# Changing a nanobody's CDRs against a DUF5615 family PIN-like protein

The target was a DUF5615 family PIN-like protein from Herpetosiphon.

Target sequence: MKVRYLFDEHVSLRLKEALLRHNRSIEILGVGDHHELVFGSSDREILTFSEQQQYIFVTQDYNTMFTHITEHIAAGFQHCGGLVIRPLTPIGILAAALYEIWYCTDLEDWNSVIEWIPL

Starting nanobody (VHH), numbered sequentially: EVQLVESGGGLVQAGDSLRLSCTASGRTIHIPVMAWFRQAPGKEREFVSVIVVKKGDTDYADSVRGRFSISADSAKNTVYLQMNSLKPEDTAVYYCAVGRLTSPDIRPSESDVRHWGQGTQVTVSS

Co-folded model of the target and the binder:
Amino acid sequence: MKVRYLFDEHVSLRLKEALLRHNRSIEILGVGDHHELVFGSSDREILTFSEQQQYIFVTQDYNTMFTHITEHIAAGFQHCGGLVIRPLTPIGILAAALYEIWYCTDLEDWNSVIEWIPL
Amino acid sequence: EVQLVESGGGLVQAGDSLRLSCTASGRTIHIPVMAWFRQAPGKEREFVSVIVVKKGDTDYADSVRGRFSISADSAKNTVYLQMNSLKPEDTAVYYCAVGRLTSPDIRPSESDVRHWGQGTQVTVSS
């Protein structure tokens, strides 16, 4: 299955635009773009949605997300993967990293994997 | 850290074949792009071939297209370069590389290379 990205609300719209310039077919959903994931959705809602709808979630806030990931796994659930943005990384470098993952890997490669980007 | 070890180089005659191997070790999760470069004496290092390891997409320099074949064994973290119909102008140190993919063109430049191997010498005599 092709990689699909769910951007949390803190991830820049400019990153979405930069990624789509690499390939317009890349599926990117932002918090606020879907009626079940409005602005202000909790990390738990984001994790639950990403697992059910098969998205890799992308976030800048590792510390709070890590707590919720731990609770999610302890409750017997899984996730389709998570990517944590390294601080102070230029948008062009982040877009290239996400394009590389989209092109070179499948969604199944990321099951229950959390990695920092750029890799 | 990723480490790359090349093998399979040697001295051969024009028209012979060689198979180079490159094994990746260390932090190898999601190595997406592996490539071969070469550097002949007195020349700049040049691109030879690339593979997107999991997808199998390949590209080749025009000078080797039709003679060289790149392949990967992801279970062994190994990439191979089968070099057929070798010519004296193929004489070079061959370097394995882990590259980045930044556009639809999978061919990496040297600036796209994240990690280099130590190199293996290939010498093709007339």

All structures and effects on binding described here came from computational prediction, not from laboratory measurement.

## Contacts across the three CDRs

The first step was H30->L in the binder's CDR1, where histidine rested against target W110. Predicted binding seemed level with that of the starting design, which remained the template, the best design so far on which each change was made. The leucine lay against target L119 instead, so one hydrophobic contact may simply have replaced another.

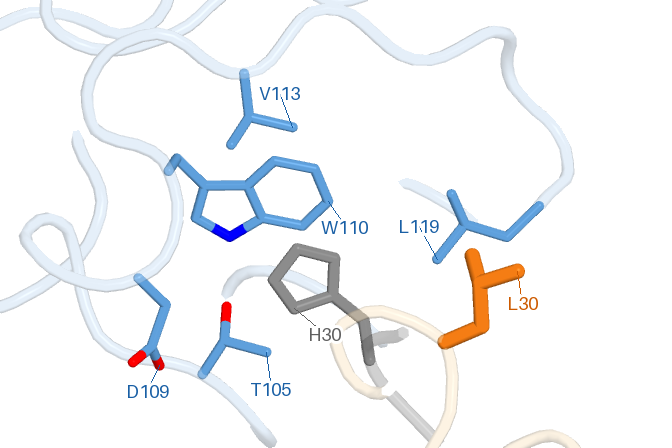
H30->L near target W110 and L119, with the old side chain gray, the new one orange and target residues blue. Dashes in these pictures mark polar contacts in a single prediction; only those that persist from model to model count as bonds in the text.

Step 2 combined K55->L, L101->I and S103->F. Binder K55 formed a salt bridge with target D106, touched C104 and sat near the like-charged K2. Binder L101 lay against target Y99, E100, Y103 and C104, with a backbone hydrogen bond to E100, while binder S103 grazed target H22 and Y99. The predicted verdict was much worse binding. No reliable pose emerged, so a lost salt bridge or a poorly fitting isoleucine were only possible causes.

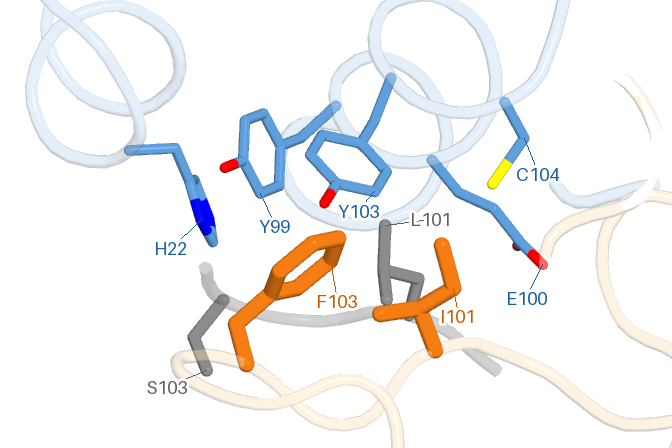
L101->I and S103->F beside target H22, Y99, E100, Y103 and C104.

Step 3 made R27->Y, K54->Y and T102->N. Binder R27 and K54 formed salt bridges with target E115 and D109, respectively, and binder T102 only brushed target H22 and A96. Relative to the template, the changes greatly weakened the modelled association. The binder could not be placed with confidence. Removing two positive charges that faced acidic residues was a plausible cause, though this step did not separate the changes.

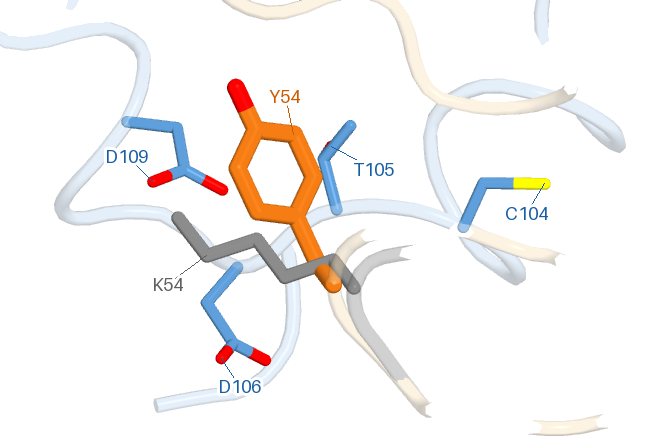
K54->Y beside target C104, T105, D106 and D109.

Step 4 brought V33->I, D57->M and S103->F. Binder D57 hydrogen-bonded to target Y103, whereas binder V33 and S103 had only glancing contacts, with target C104 and with target H22 and Y99. With these changes, the predicted complex was weaker. Its geometry was too uncertain to say why. S103->F had now appeared in two losses, but never alone.

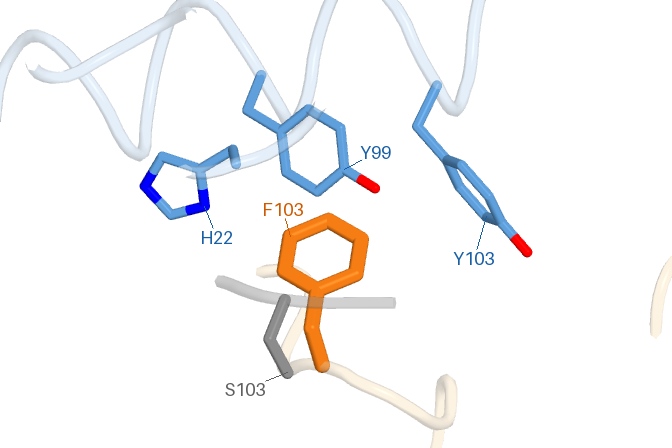
S103->F with target H22, Y99 and Y103.

## The target's C-terminus and Y103

Step 5 was R114->Y in CDR3, replacing an arginine that hydrogen-bonded to the backbone of the target's last residue, L119. Computed binding was essentially unaffected, and the template stayed. The tyrosine found no lasting contact, which suggested that the hydrogen bond contributed little.

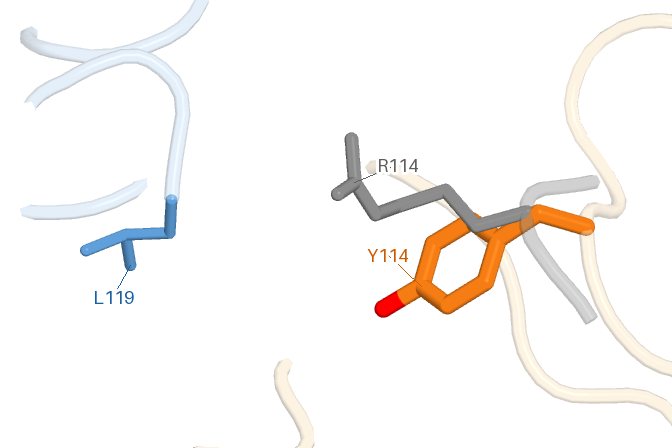
R114->Y next to target L119.

Step 6, D57->I in CDR2, changed the aspartate that hydrogen-bonded to target Y103. Taken alone, this variant was predicted to bind about as tightly as the template and was not kept. Isoleucine leaned on Y103, binder V52 lost its contact with that tyrosine, and binder K55 gained one with target T105. A tyrosine offers both a hydroxyl and a ring, so nonpolar packing may have stood in for the hydrogen bond.

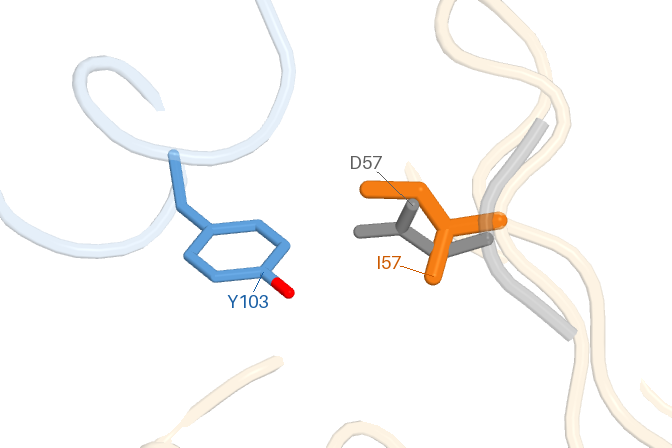
D57->I next to target Y103.

## Around the target's acidic side chains

Step 7 made three CDR3 changes: R100->Y, S103->R and I106->S. The old arginine skimmed target E100, the serine skimmed target H22 and Y99, and the isoleucine sat against target Y103. Predicted binding seemed lower than for the template. There was no dependable pose to inspect. Serine may have given up useful packing, but either of the other changes could have been responsible.

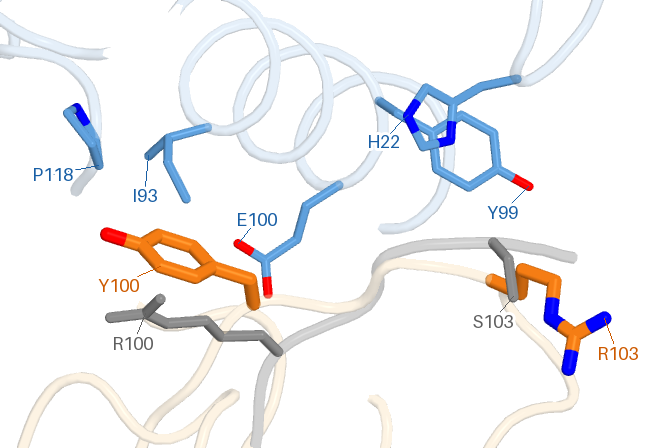
R100->Y and S103->R with target H22, I93, Y99, E100 and P118.

Step 8 was K55->G alone, removing the side chain that touched target C104 and paired with target D106, close to target K2. The computed verdict was that binding worsened. The model settled on no clear arrangement. The salt bridge and packing probably outweighed any repulsion from K2, and glycine may also have loosened CDR2.

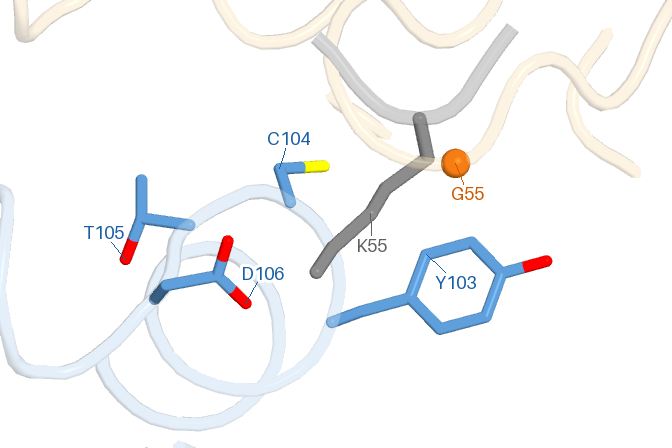
K55->G beside target Y103, C104, T105 and D106.

In step 9, R100->H replaced a binder arginine that hardly reached target E100. Relative to the template, it left the predicted association about the same and was not carried forward. Histidine did hydrogen-bond to E100, but such a bond can gain little when both partners must give up water to form it.

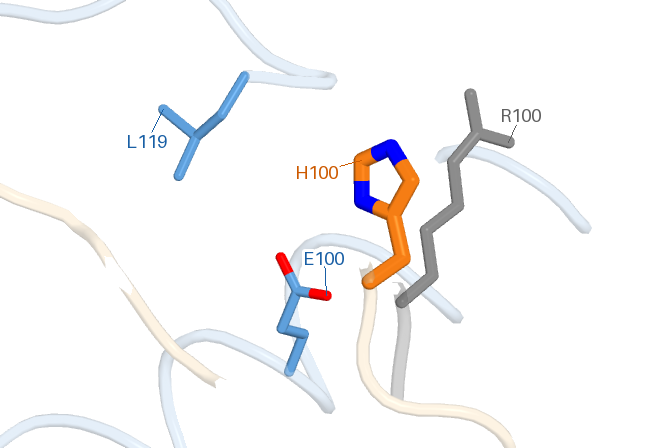
R100->H with target E100 and L119.

Step 10 joined I29->R, D57->A and T102->N. Binder I29 had no persistent contact, D57 had its hydrogen bond to target Y103, and binder T102 lay at the fringe of target H22 and A96. The modelled complex was about as tight as before, so the template stood. The new arginine touched target V113 and formed a salt bridge with E115, and binder R114 gained one with target E100. The alanine scarcely met Y103, and the asparagine held no contact. Gains and losses may have cancelled.

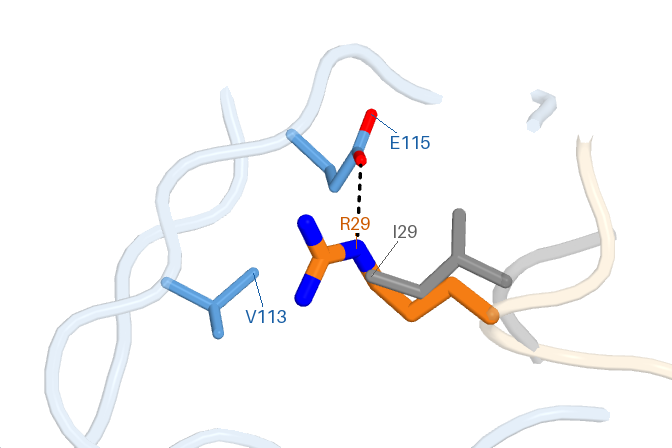
I29->R with target V113 and E115.

## The target's Y103 to D109 stretch

Step 11 tested K54->Y by itself, at the lysine that lay along target D109 and formed a salt bridge with it. Predicted binding suffered badly. No trustworthy pose remained, but the likely reading was that this acidic spot suited a flexible cation far better than a bulky neutral ring. This change alone could have accounted for step 3.

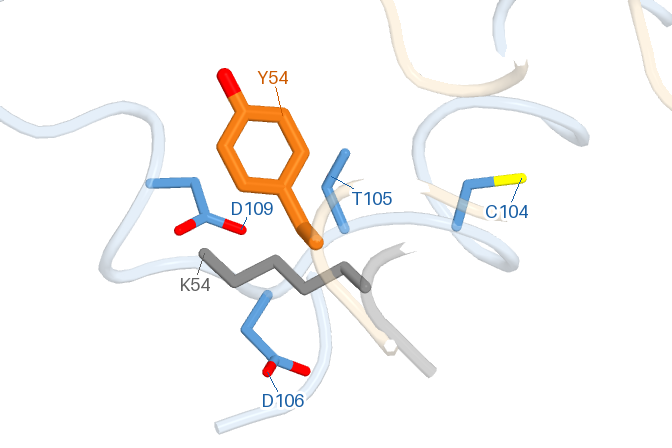
K54->Y with target D109 and nearby C104, T105 and D106.

Step 12 combined V52->W, K55->S and S103->I. The valine nestled against target Y103 and C104, the lysine paired with target D106, and the serine grazed target H22 and Y99. The variant was expected to bind far less tightly than the template. Its placement was unresolved. It lacked the charge at position 55, as in step 8, and tryptophan may have been too large for the valine's space.

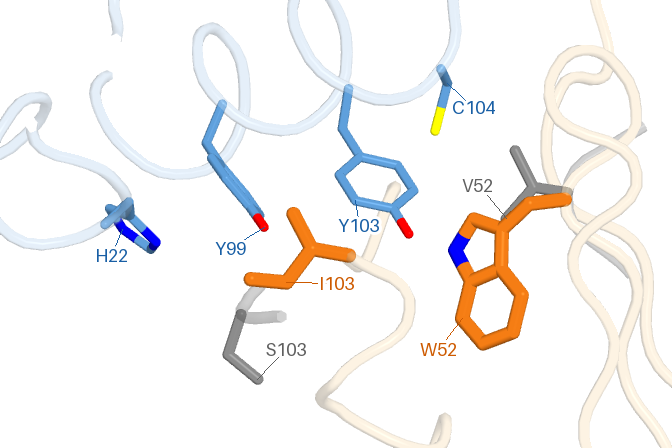
S103->I and V52->W, laid onto the template's pose, with target H22, Y99, Y103 and C104.

Step 13 combined I31->L, P32->L and K55->R. The isoleucine had no regular partner, the proline sat on target E100 and C104, and the lysine touched target C104 and paired with D106. Predicted binding seemed far higher than for the template, and this variant became the new template.

Binder L31 still had no partner, while L32 kept the proline's contacts and added target T105. Binder R55 retained the D106 salt bridge, still near target K2, and now lay against target Y103 and hydrogen-bonded to the backbones of Y103 and T105. Binder I29 took over target W110 from binder H30 and also met target E115, and binder K54 gained packing against target D106. Arginine can donate hydrogen bonds in several directions and leucine reaches farther than proline, so both may have helped, but neither was tested alone.

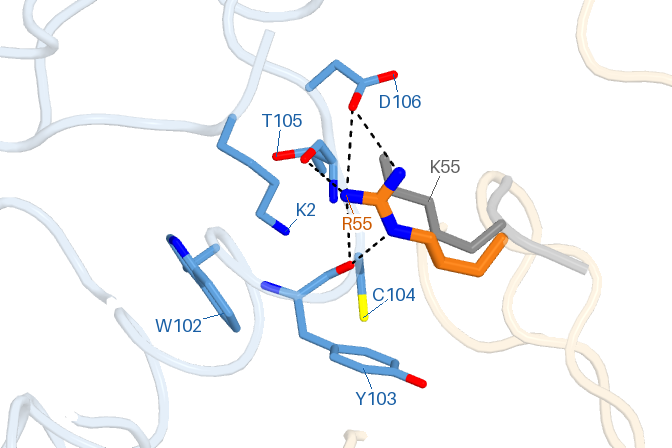
K55->R among target K2, W102, Y103, C104, T105 and D106.

## CDR3 and the charged contacts of the other loops

Step 14 applied R27->F, L101->I and R114->G to the new template. Binder R27 paired with target E115, binder L101 covered target Y99, E100, Y103 and C104, and binder R114 touched and hydrogen-bonded to target L119. The predicted verdict was a large loss. No convincing pose was found. Because position 114 had tolerated tyrosine, the other two changes were likelier suspects, although glycine could have behaved differently.

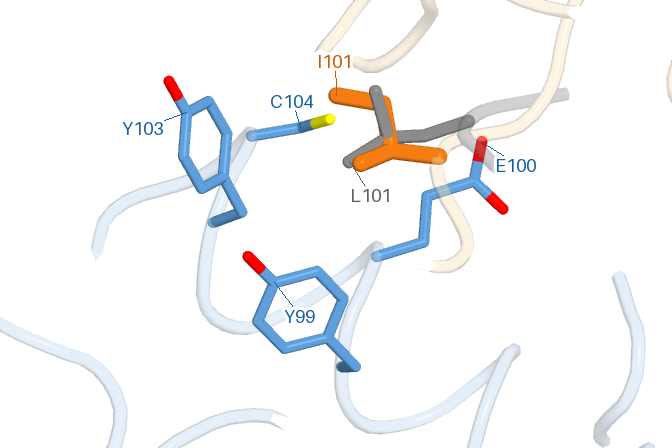
L101->I facing target Y99, E100, Y103 and C104.

Step 15 was I106->L, at a CDR3 residue that no longer touched the target consistently. Relative to the template, it strengthened the predicted association and was carried forward. Leucine made no stable contact either, and packing was lost between binder K54 and target D106 and between binder S103 and target Y99. The contacts did not explain the gain.

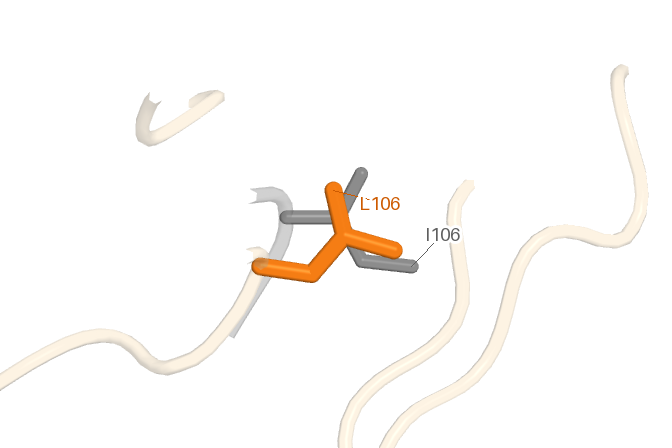
I106->L, with no target residue close enough to be drawn.

Step 16 made K54->Y, D57->A and R114->W. The lysine now formed salt bridges with both target D106 and D109, the aspartate hydrogen-bonded to target Y103, and the arginine held target L119. With these changes, the computed complex was far weaker. It had no well-defined pose, but the result matched both earlier variants carrying K54->Y.

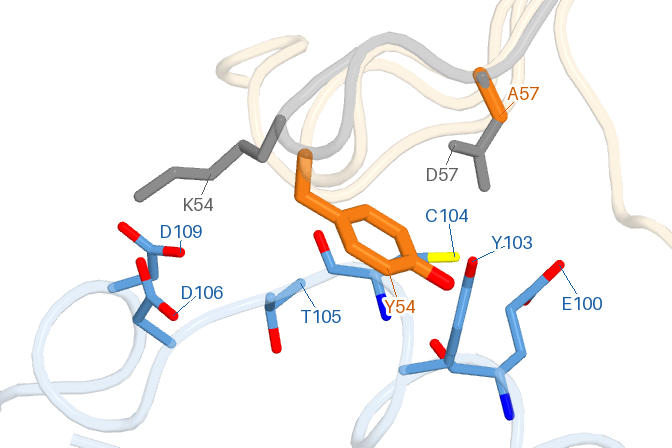
K54->Y and D57->A, laid onto the template's pose, near target Y103, D106 and D109.

Step 17 brought R27->L, R55->F and D57->E. Binder R27 engaged target E115 and the I114 backbone, binder R55 engaged target Y103, T105 and D106, and binder D57 hydrogen-bonded to target Y103. Predicted binding suffered heavily. The binder's position was left uncertain. Neither leucine nor phenylalanine could supply an arginine's salt bridge or side-chain hydrogen bonds, which probably mattered.

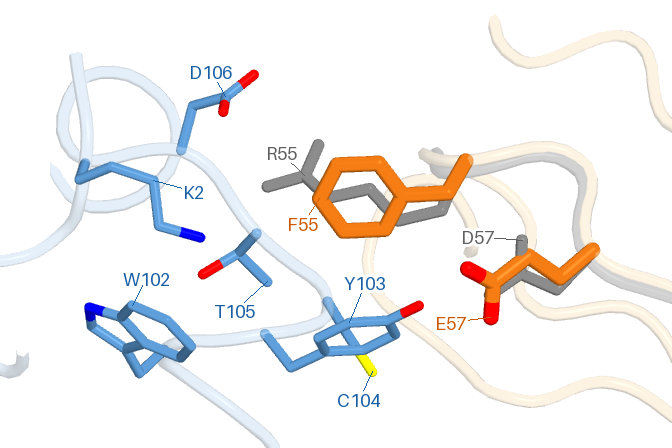
R55->F and D57->E, laid onto the template's pose, near target K2, Y103, T105 and D106.

Step 18 combined K54->R, L101->I and R114->V. The lysine bridged target D106 and D109, the leucine covered target Y99, E100, Y103 and C104, and the arginine held target L119. The variant was expected to bind less tightly than the template. Binder R54 touched target T105 and kept a salt bridge only with D109, and binder V114 lost hold of the target. Binder I101 kept the backbone hydrogen bond to target E100 but packed only against Y103 and C104. A new salt bridge from binder R100 to target E100 and a backbone hydrogen bond between binder T102 and target H22 apparently did not compensate.

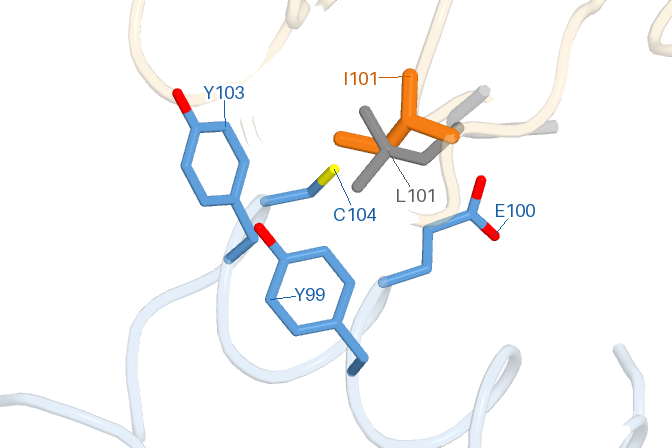
L101->I with target Y99, E100, Y103 and C104.

## The interface as a whole

The best design was that of step 15, carrying I31->L, P32->L, K55->R and I106->L. It was predicted to bind far better than the start, with a confidently modelled interface.

Final sequence: EVQLVESGGGLVQAGDSLRLSCTASGRTIHLLVMAWFRQAPGKEREFVSVIVVKRGDTDYADSVRGRFSISADSAKNTVYLQMNSLKPEDTAVYYCAVGRLTSPDLRPSESDVRHWGQGTQVTVSS

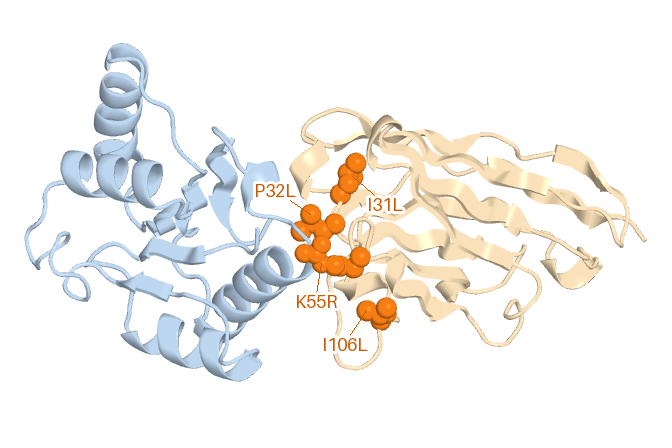
The final complex, with the target pale blue, the binder pale orange and side chains that differ from the start as orange spheres.

The predictions favored positive side chains in CDR2 facing target D106 and D109: lysine at binder position 54 and, as part of the largest gain, arginine at 55. They also favored aliphatic residues over the target's Y99 to C104 helix, supplied by binder L32, V52 and L101. In CDR1, R27, I29 and H30 gathered around target E115, although R27 was never changed alone. Leucine was preferred to isoleucine at binder position 106 for no visible reason.

Binder positions 30, 57, 100 and 114 each tolerated a single change in the starting design, and extra polar contacts did not guarantee a predicted gain. The clearest things to avoid were tyrosine at 54 and an uncharged residue at 55. Every variant that replaced binder R27 or S103, or carried L101->I or V52->W, was also predicted to bind worse, though always alongside other changes.